Designing a nanobody against a YD repeat-containing protein

A methionine, with its long, flexible, hydrophobic side chain, sits in a loop of our target, a YD repeat-containing protein from Antricoccus suffuscus. Nearby strands mix leucine and valine with charged residues. All structures and binding outcomes here are computed, not measured, and may be mistaken.

Target: MRTADTDATYYRTAATMAYPCGRLLRVTDDGTLAVYDQQQWRALGRAADVPDGAHAITAREASERVGQNA

Starting nanobody: QVQLVESGGGSVQAGGSLRLSCAASGQISSIYYMGWFRQAPGKEREGVAALNTVISKTYYADSVKGRFTVSLDNAKNTVYLQMNSLKPEDTALYYCAALDATTTLPLRPSAYNYWGQGTQVTVSA

Folding the sequences together gives this model.
């Protein structure tokens, strides 16, 4: 039971010119908000900091996005 | 290699408003923070406002909270500083800055790697 995706919630941010597919965010069970960047999760803040334009995505979609960066 | 160009400075009477712009170009996809800093004559440069570009979280110096608003237009890669209720104490050279790393101190000038040329803001009594 576990893993980073057991109680984690994943999001994709809105598209921008620099990131046309958005960025991958994760909120883990302890309330930490992080972005996936260069094969690492980098902490940026707390769950309340998820931007309004972000959409929740499934753990499977998040895993596929991580695998594409591997 | 990020280039930053500020604009929008000028002279205004106390109580007035100005909007500064900072256009970013180059390798902007690596930028985590953009911020506004100011330096008055004889004083050290100080943080005014900053924005985390990934989560849009904003940070303000206490002296400007409620009066200044930082925002980002991702389509134009441009950060704005809306300055309302201006006071003579806001007179300074205003700089845009950018940072390509995470930080716990987004208003500290020493955290930032890229700097614009500055734009002058003068507020008369």
């Amino acid at each position: 039971m576990r893993t980073a995706d057991t109680d984690a919630t994943y999001y994709r941010t809105a598209a921008t010119m620099a990131y046309p597919c958005g960025r991958l965010l994760r909120v883990t069970d302890d309330g930490t908000l992080a972005v996936y960047d260069q094969q690492q999760w980098r902490a940026l803040g707390r769950a309340a900091d998820v931007p309004d334009g972000a959409h929740a995505i499934t753990a499977r979609e998040a895993s596929e996005r991580v695998g594409q960066n591997a | 290699q990020v280039q930053l160009v500020e604009s929008g400075g000028g002279s205004v009477q106390a109580g007035g408003s100005l909007r500064l712009s900072c256009a970013a170009s180059g390798q902007i996809s690596s930028i985590y923070y953009m911020g506004w800093f100011r330096q008055a004559p004889g004083k050290e440069r100080e943080g005014v406002a900053a924005l985390n570009t990934v989560i849009s979280k904003t940070y303000y110096a206490d002296s400007v909270k409620g009066r200044f608003t930082v925002s980002l237009d991702n389509a134009k890669n441009t950060v704005y500083l809306q300055m309302n209720s201006l006071k003579p104490e806001d007179t300074a050279l205003y700089y845009c800055a950018a940072l390509d790393a995470t930080t716990t101190l987004p208003l500290r000038p020493s955290a930032y790697n890229y700097w614009g040329q500055g734009t002058q803001v003068t507020v008369s009594a």

Numbering is sequential along each chain, without an antibody scheme. Residues are the binder's unless labelled target. Each trial modifies the template, the best design so far.

Initially, S29 in CDR1 rests on target Y19, while Y32 touches target V35 and L44 and hydrogen-bonds to target D37. In CDR2, V54 meets target R23, V35 and L44, I55 meets target L44, D49 and P51, and K57 forms a salt bridge with target D49.

Trial 1. Do Y32→Q and I55→M help or hurt predicted binding? Result: They hurt badly. No reliable pose emerges. Replacing an aromatic ring and a branched side chain with flexible ones may loosen the packing around target L44.

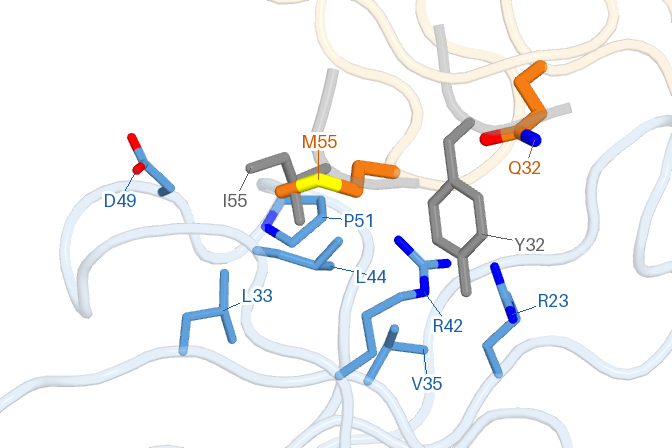
Y32→Q and I55→M near target V35, L44 and D49, with old side chains gray, new ones orange and target residues blue. Throughout, dashed lines are the polar contacts of just the one model drawn; the text goes by what most predictions agree on, which may be fewer bonds.

Trial 2. Does the Y32→H, V54→P variant gain or lose predicted affinity? Result: It loses a great deal. Its placement is uncertain. Histidine may fall short of target D37, and proline could distort CDR2, but the effects cannot be separated.

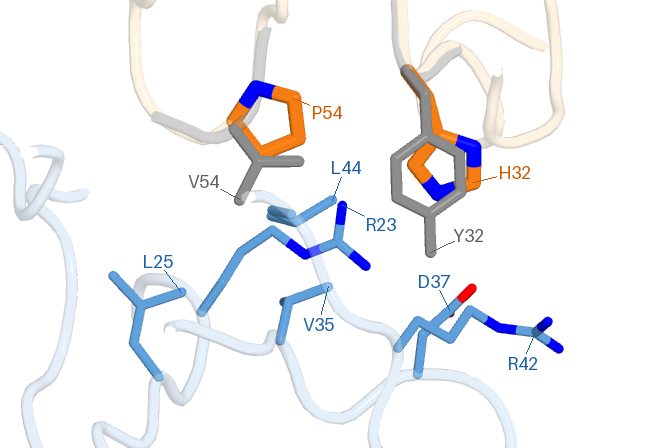
Y32→H and V54→P, overlaid on the template's pose, near target V35, D37 and L44.

Trial 3. What would you anticipate from N52→L with I55→K? Result: A steep predicted decline. The model finds no convincing arrangement. N52 in CDR2 only grazes target L44, so the likelier cost is putting a charge where I55 lies against target L44 and P51.

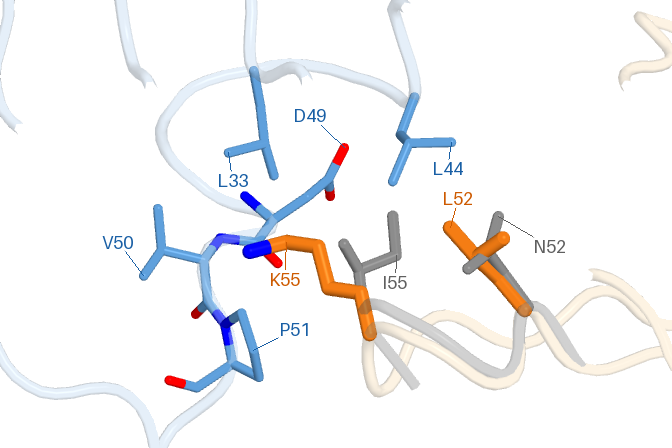
N52→L and I55→K, overlaid on the template's pose, near target L44, D49 and P51.

Trial 4. Will N52→H and A101→R let the binder engage more strongly? Result: Yes, more strongly, the model predicts. Histidine's ring settles against target L44, while R101 in CDR3 brushes target R42, which alanine does not. I28 gains target M17 and A18, and S30 hydrogen-bonds to target Q38, although Y32 and V54 lose target V35 and V54 loses target R23. Both substitutions enter the template.

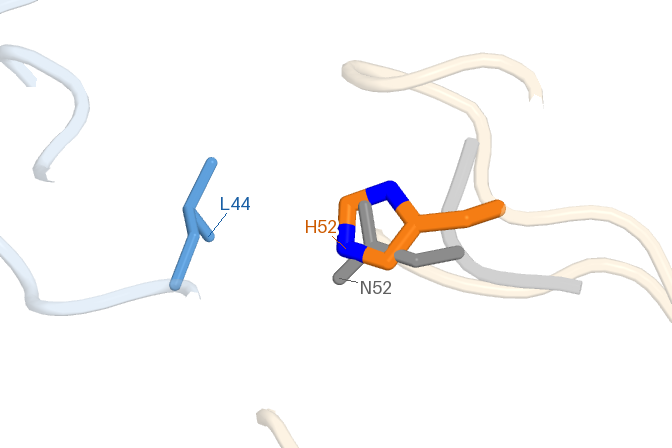
N52→H beside target L44.

Trial 5. Is the I28→Y, H52→M variant a tighter or a looser binder? Result: Far looser, by prediction. No dependable pose remains. Tyrosine may be too bulky for the place I28 occupies in CDR1 against target M17 and A18, though the ring at 52 also goes.

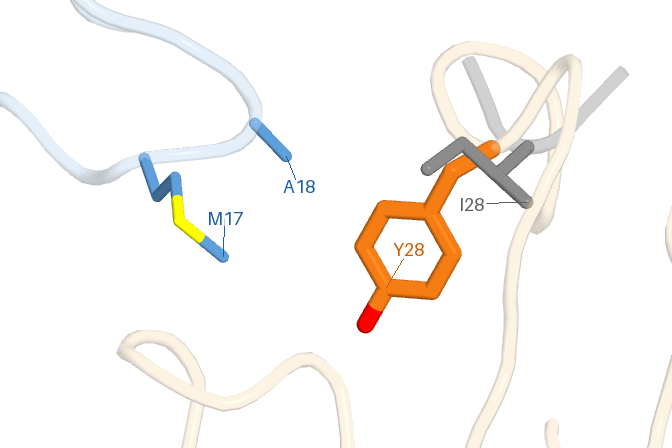
I28→Y beside target M17 and A18.

Trial 6. Do Y32→L and T102→S help or hurt? Result: Neither, in the prediction. Leucine keeps the contacts with target R42 and L44 but cannot hydrogen-bond to target D37. In CDR3, S102 bonds to the backbone of target A43, which threonine only skims, perhaps compensating. The template stays.

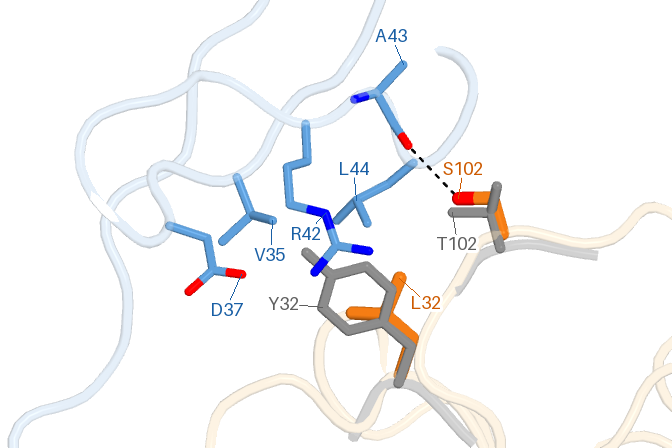
Y32→L and T102→S near target D37, R42, A43 and L44.

Trial 7. Does the S29→E, D100→W variant gain or lose affinity? Result: Neither; predicted affinity is conserved. E29 adds contact with target A18 and retains the hydrogen bond to target Y19, which uses the binder's backbone. D100 in CDR3 hardly reaches target R42, and tryptophan finds no lasting partner. Neither substitution is kept.

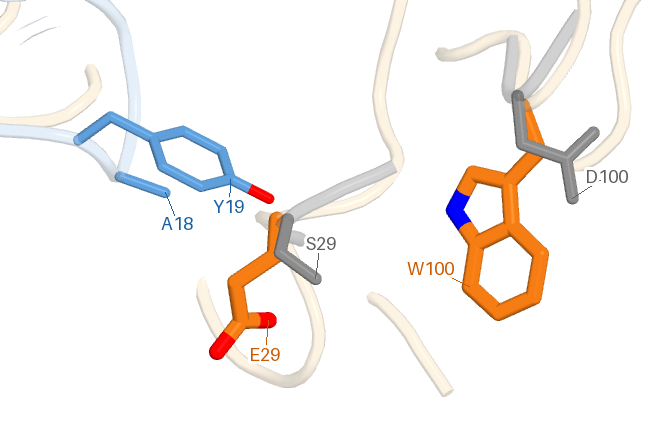
S29→E and D100→W, with target A18 and Y19.

Trial 8. What would you expect from S30→D with T53→K? Result: A sharp fall in predicted binding. The pose is unresolved. Aspartate replaces the serine bonded to target Q38 and may be repelled by target D37; lysine brings length and charge to a CDR2 position skirting target T16 and M17.

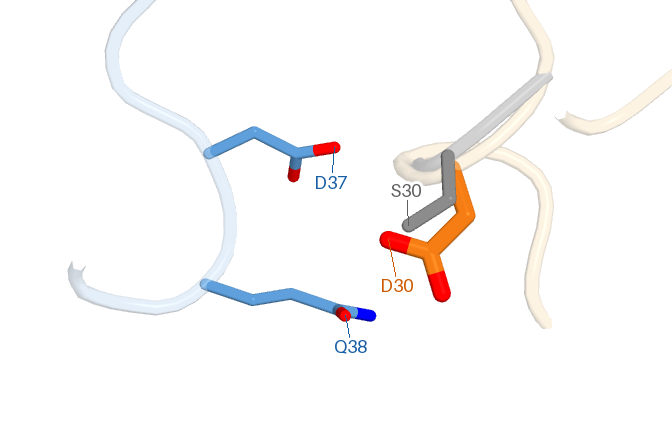
S30→D, overlaid on the template's pose, near target D37 and Q38.

Trial 9. Will I28→Y and R101→S strengthen engagement? Result: No, predicted binding is much weaker. There is no trustworthy pose. R101 has only a glancing contact to lose, and tyrosine at 28 recurs from trial 5, so suspicion falls on crowding at target M17 and A18.

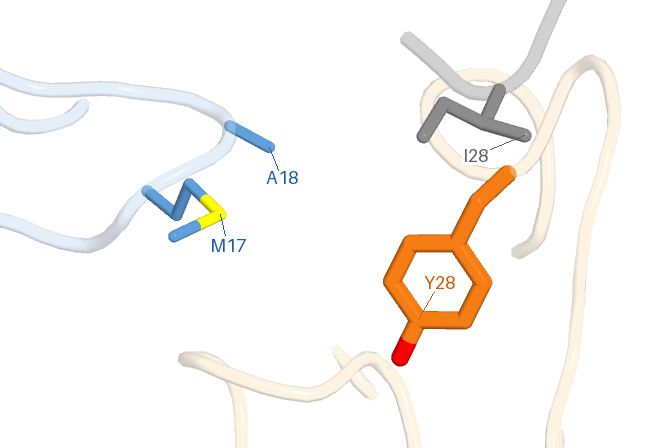
I28→Y next to target M17 and A18.

Trial 10. Is the I31→V, Y32→I, T102→Y variant tighter or looser? Result: Looser, as modelled. In CDR1, valine preserves the contact with target M17, but I32 cannot bond to target D37. Although Y102 gains packing against target L44 and G45, S30 loses target Q38 and M34 loses target M17. The lost hydrogen bonds may contribute.

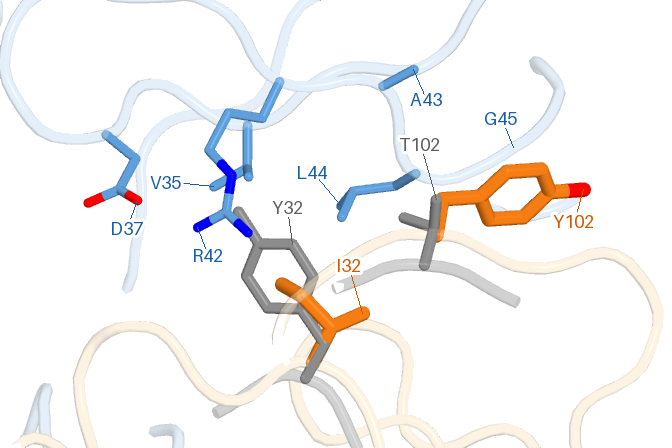
Y32→I and T102→Y near target D37, L44 and G45.

Trial 11. Do I28→V, I55→T and R101→M help or hurt? Result: Neither, computationally. The shorter V28 pulls back from target M17 and A18, and M101 has no stable contact. Threonine, branched like isoleucine, stays against target D49. A restored salt bridge from K57 to target D49 may offset the losses. The template stands.

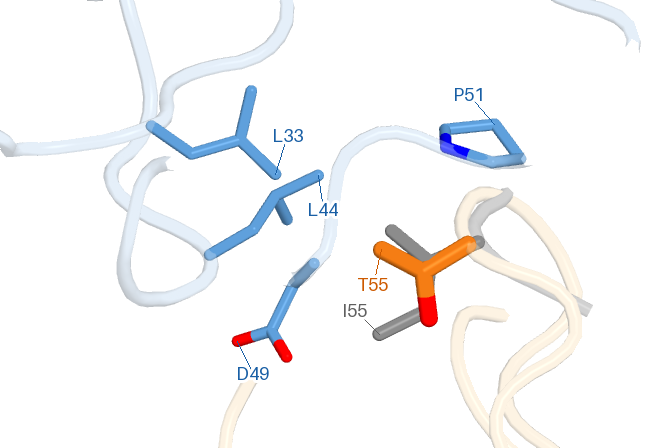
I55→T near target L33, L44, D49 and P51.

Trial 12. Does the H52→Q, T53→A variant gain or lose affinity? Result: It loses heavily in the prediction. Glutamine still meets target L44, but alanine gives up threonine's light touch on target T16 and M17. I28 and S30 lose their partners while Y32 and V54 regain target V35, suggesting an unfavorable shift away from the methionine loop.

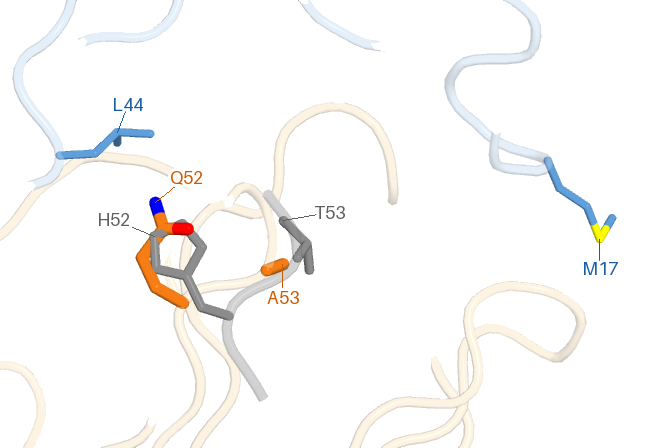
H52→Q and T53→A near target M17 and L44.

Trial 13. What would you anticipate from I55→A with D100→R? Result: A large predicted decline. Alanine scarcely reaches target D49 and P51, probably leaving a gap where isoleucine sits. R100 trades a faint contact with target R42 for one with target Q38. A new bond from S30 to target D37 does not make up the difference.

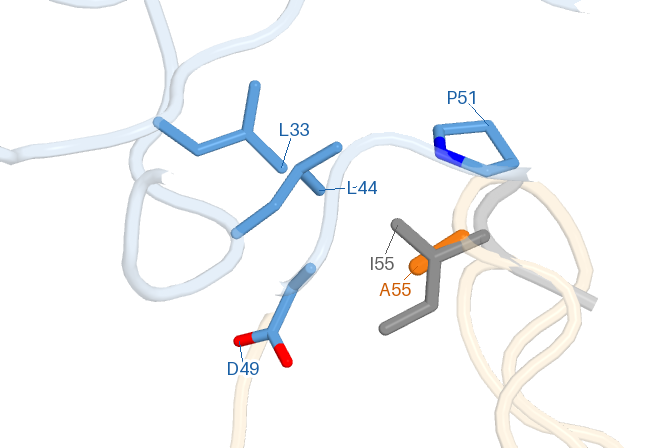
I55→A near target L33, L44, D49 and P51.

Trial 14. Will S30→R, Y32→W and H52→Y make engagement stronger? Result: No, far weaker by prediction. The binder cannot be placed reliably. All three side chains grow, possibly overcrowding the surface around target D37, Q38 and L44.

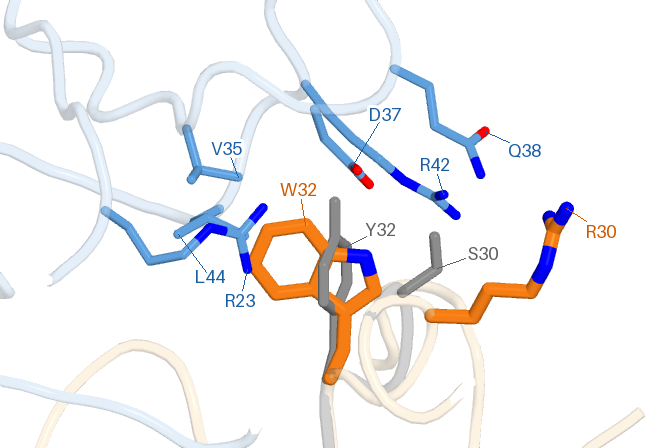
S30→R and Y32→W, overlaid on the template's pose, near target D37, Q38 and L44.

Trial 15. Is the S30→D, M34→P, T53→Q variant tighter or looser? Result: Much looser, the model predicts. No clear pose forms. Proline removes the CDR1 methionine that touches target M17 and may disturb the fold, while positions 30 and 53 again lose their small hydroxyl side chains.

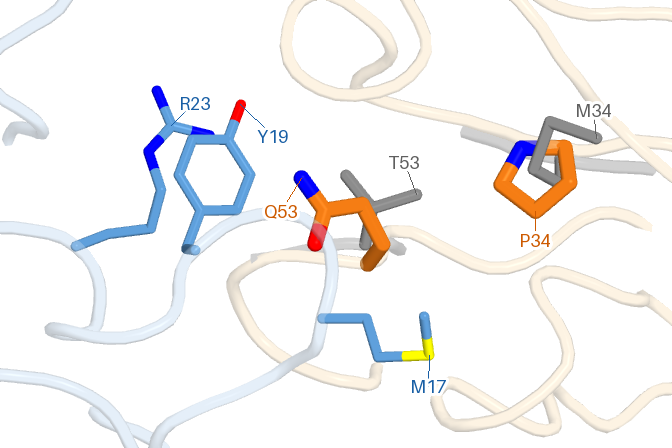
M34→P and T53→Q near target M17, Y19 and R23.

Trial 16. Do M34→R and T53→Y help or hurt? Result: They greatly hurt predicted binding. The docking is again uncertain. Both positions border target M17, whose nonpolar side chain plausibly suits neither a neighboring charge nor crowding by a large ring.

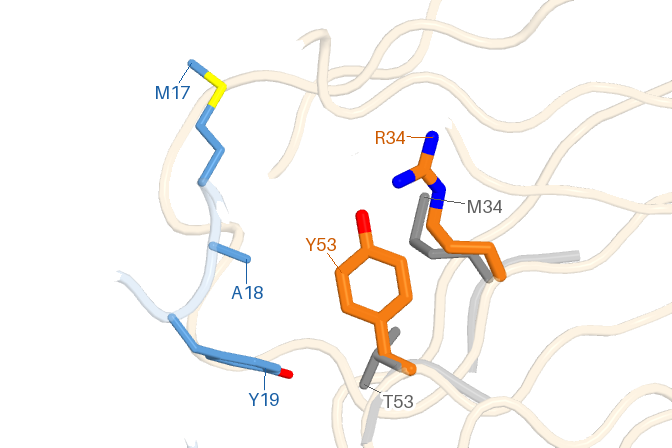
M34→R and T53→Y near target M17, A18 and Y19.

Trial 17. Does the Y32→L, H52→L variant gain or lose affinity? Result: Neither; computed affinity holds. L52 takes over histidine's contact with target L44, while L32 loses target D37 and L44. New packing by V54 on target R23 and V35, and by I55 on target L33, may compensate. Leucine's tolerance at 52 points toward lysine as the problem in trial 3. The template is unchanged.

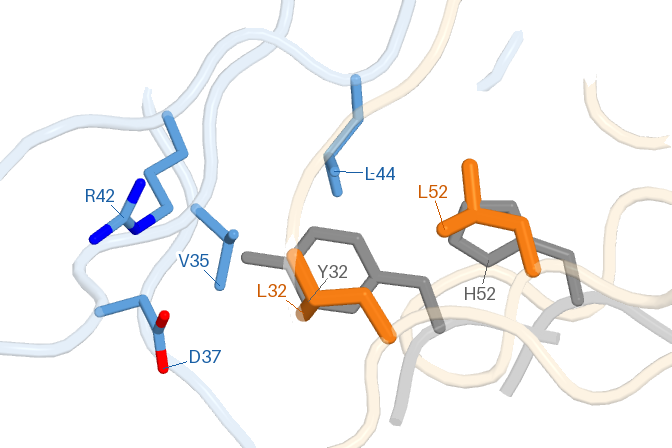
Y32→L and H52→L near target D37, R42 and L44.

Trial 18. What would you expect from V54→I, D100→E and N113→D? Result: A predicted improvement. One carbon larger than valine, I54 reaches target R23 and V35 as well as L44. T102 also gains a bond to the backbone of target A43. Neither E100 nor D113 in CDR3 contacts the target consistently, so fuller packing is the likeliest explanation, though unproven. All three join the template.

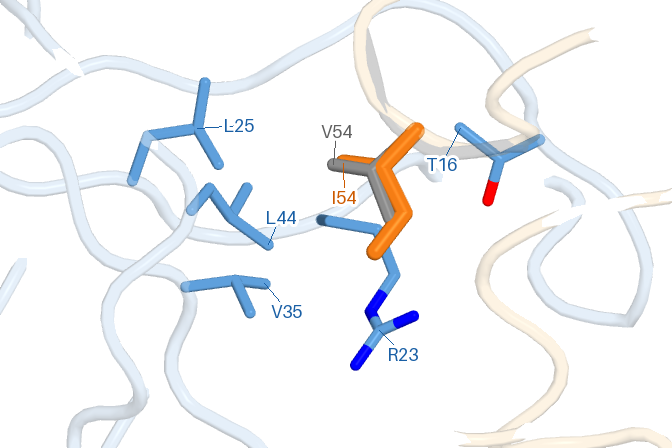
V54→I near target R23, V35 and L44.

Trial 19. Will I31→V and S56→G let the binder engage more strongly? Result: Yes, according to the prediction. V31 keeps isoleucine's contact with target M17. Position 56 has no persistent contact before or after, but neighboring I55 gains target L33 and L44, perhaps because glycine lets CDR2 bend more freely. Both substitutions are kept.

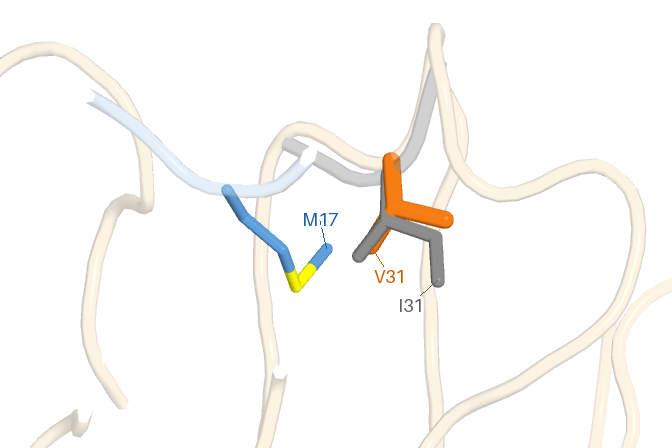
I31→V beside target M17.

This variant is the best overall, predicted to bind far better than the start, with a confidently modelled interface. It carries I31→V, N52→H, V54→I, S56→G, D100→E, A101→R and N113→D.

Final nanobody: QVQLVESGGGSVQAGGSLRLSCAASGQISSVYYMGWFRQAPGKEREGVAALHTIIGKTYYADSVKGRFTVSLDNAKNTVYLQMNSLKPEDTALYYCAALERTTTLPLRPSAYDYWGQGTQVTVSA

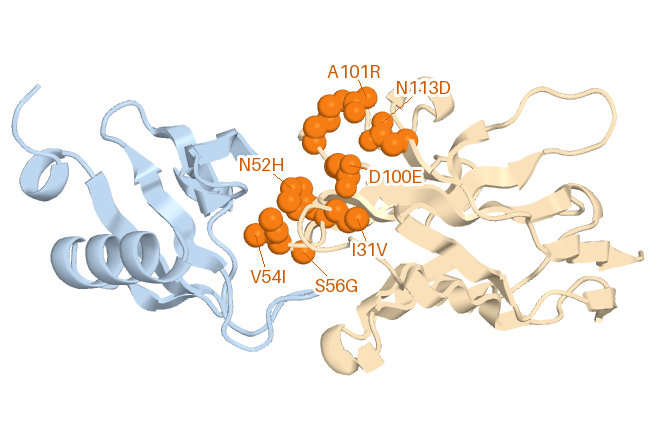
The final complex, with the target pale blue, the binder pale orange and side chains that differ from the start as orange spheres.

The predictions favor covering two nonpolar areas. Target M17 is surrounded by I28, V31, T53 and the framework residues L72, N74 and N77. Target L44 and the neighboring L33 and V35 are covered by Y32 and isoleucines at 54 and 55. Compact, branched side chains suit both areas, while position 52 accepts histidine or leucine.

Hydrogen bonds complete the modelled interface: S30 and Y32 with target D37, the backbones of S29 and E100 with target Y19 and R42 respectively, and T102 with the backbone of target A43. Tyrosine at 32 supplies both packing and bonding, although leucine is tolerated.

The predictions argue against tyrosine at 28, charges at 30, replacing M34 or T53, proline at 54, and alanine, lysine or methionine at 55. Each was tried alongside other substitutions, so these are cautions about combinations, strongest where a loss recurs.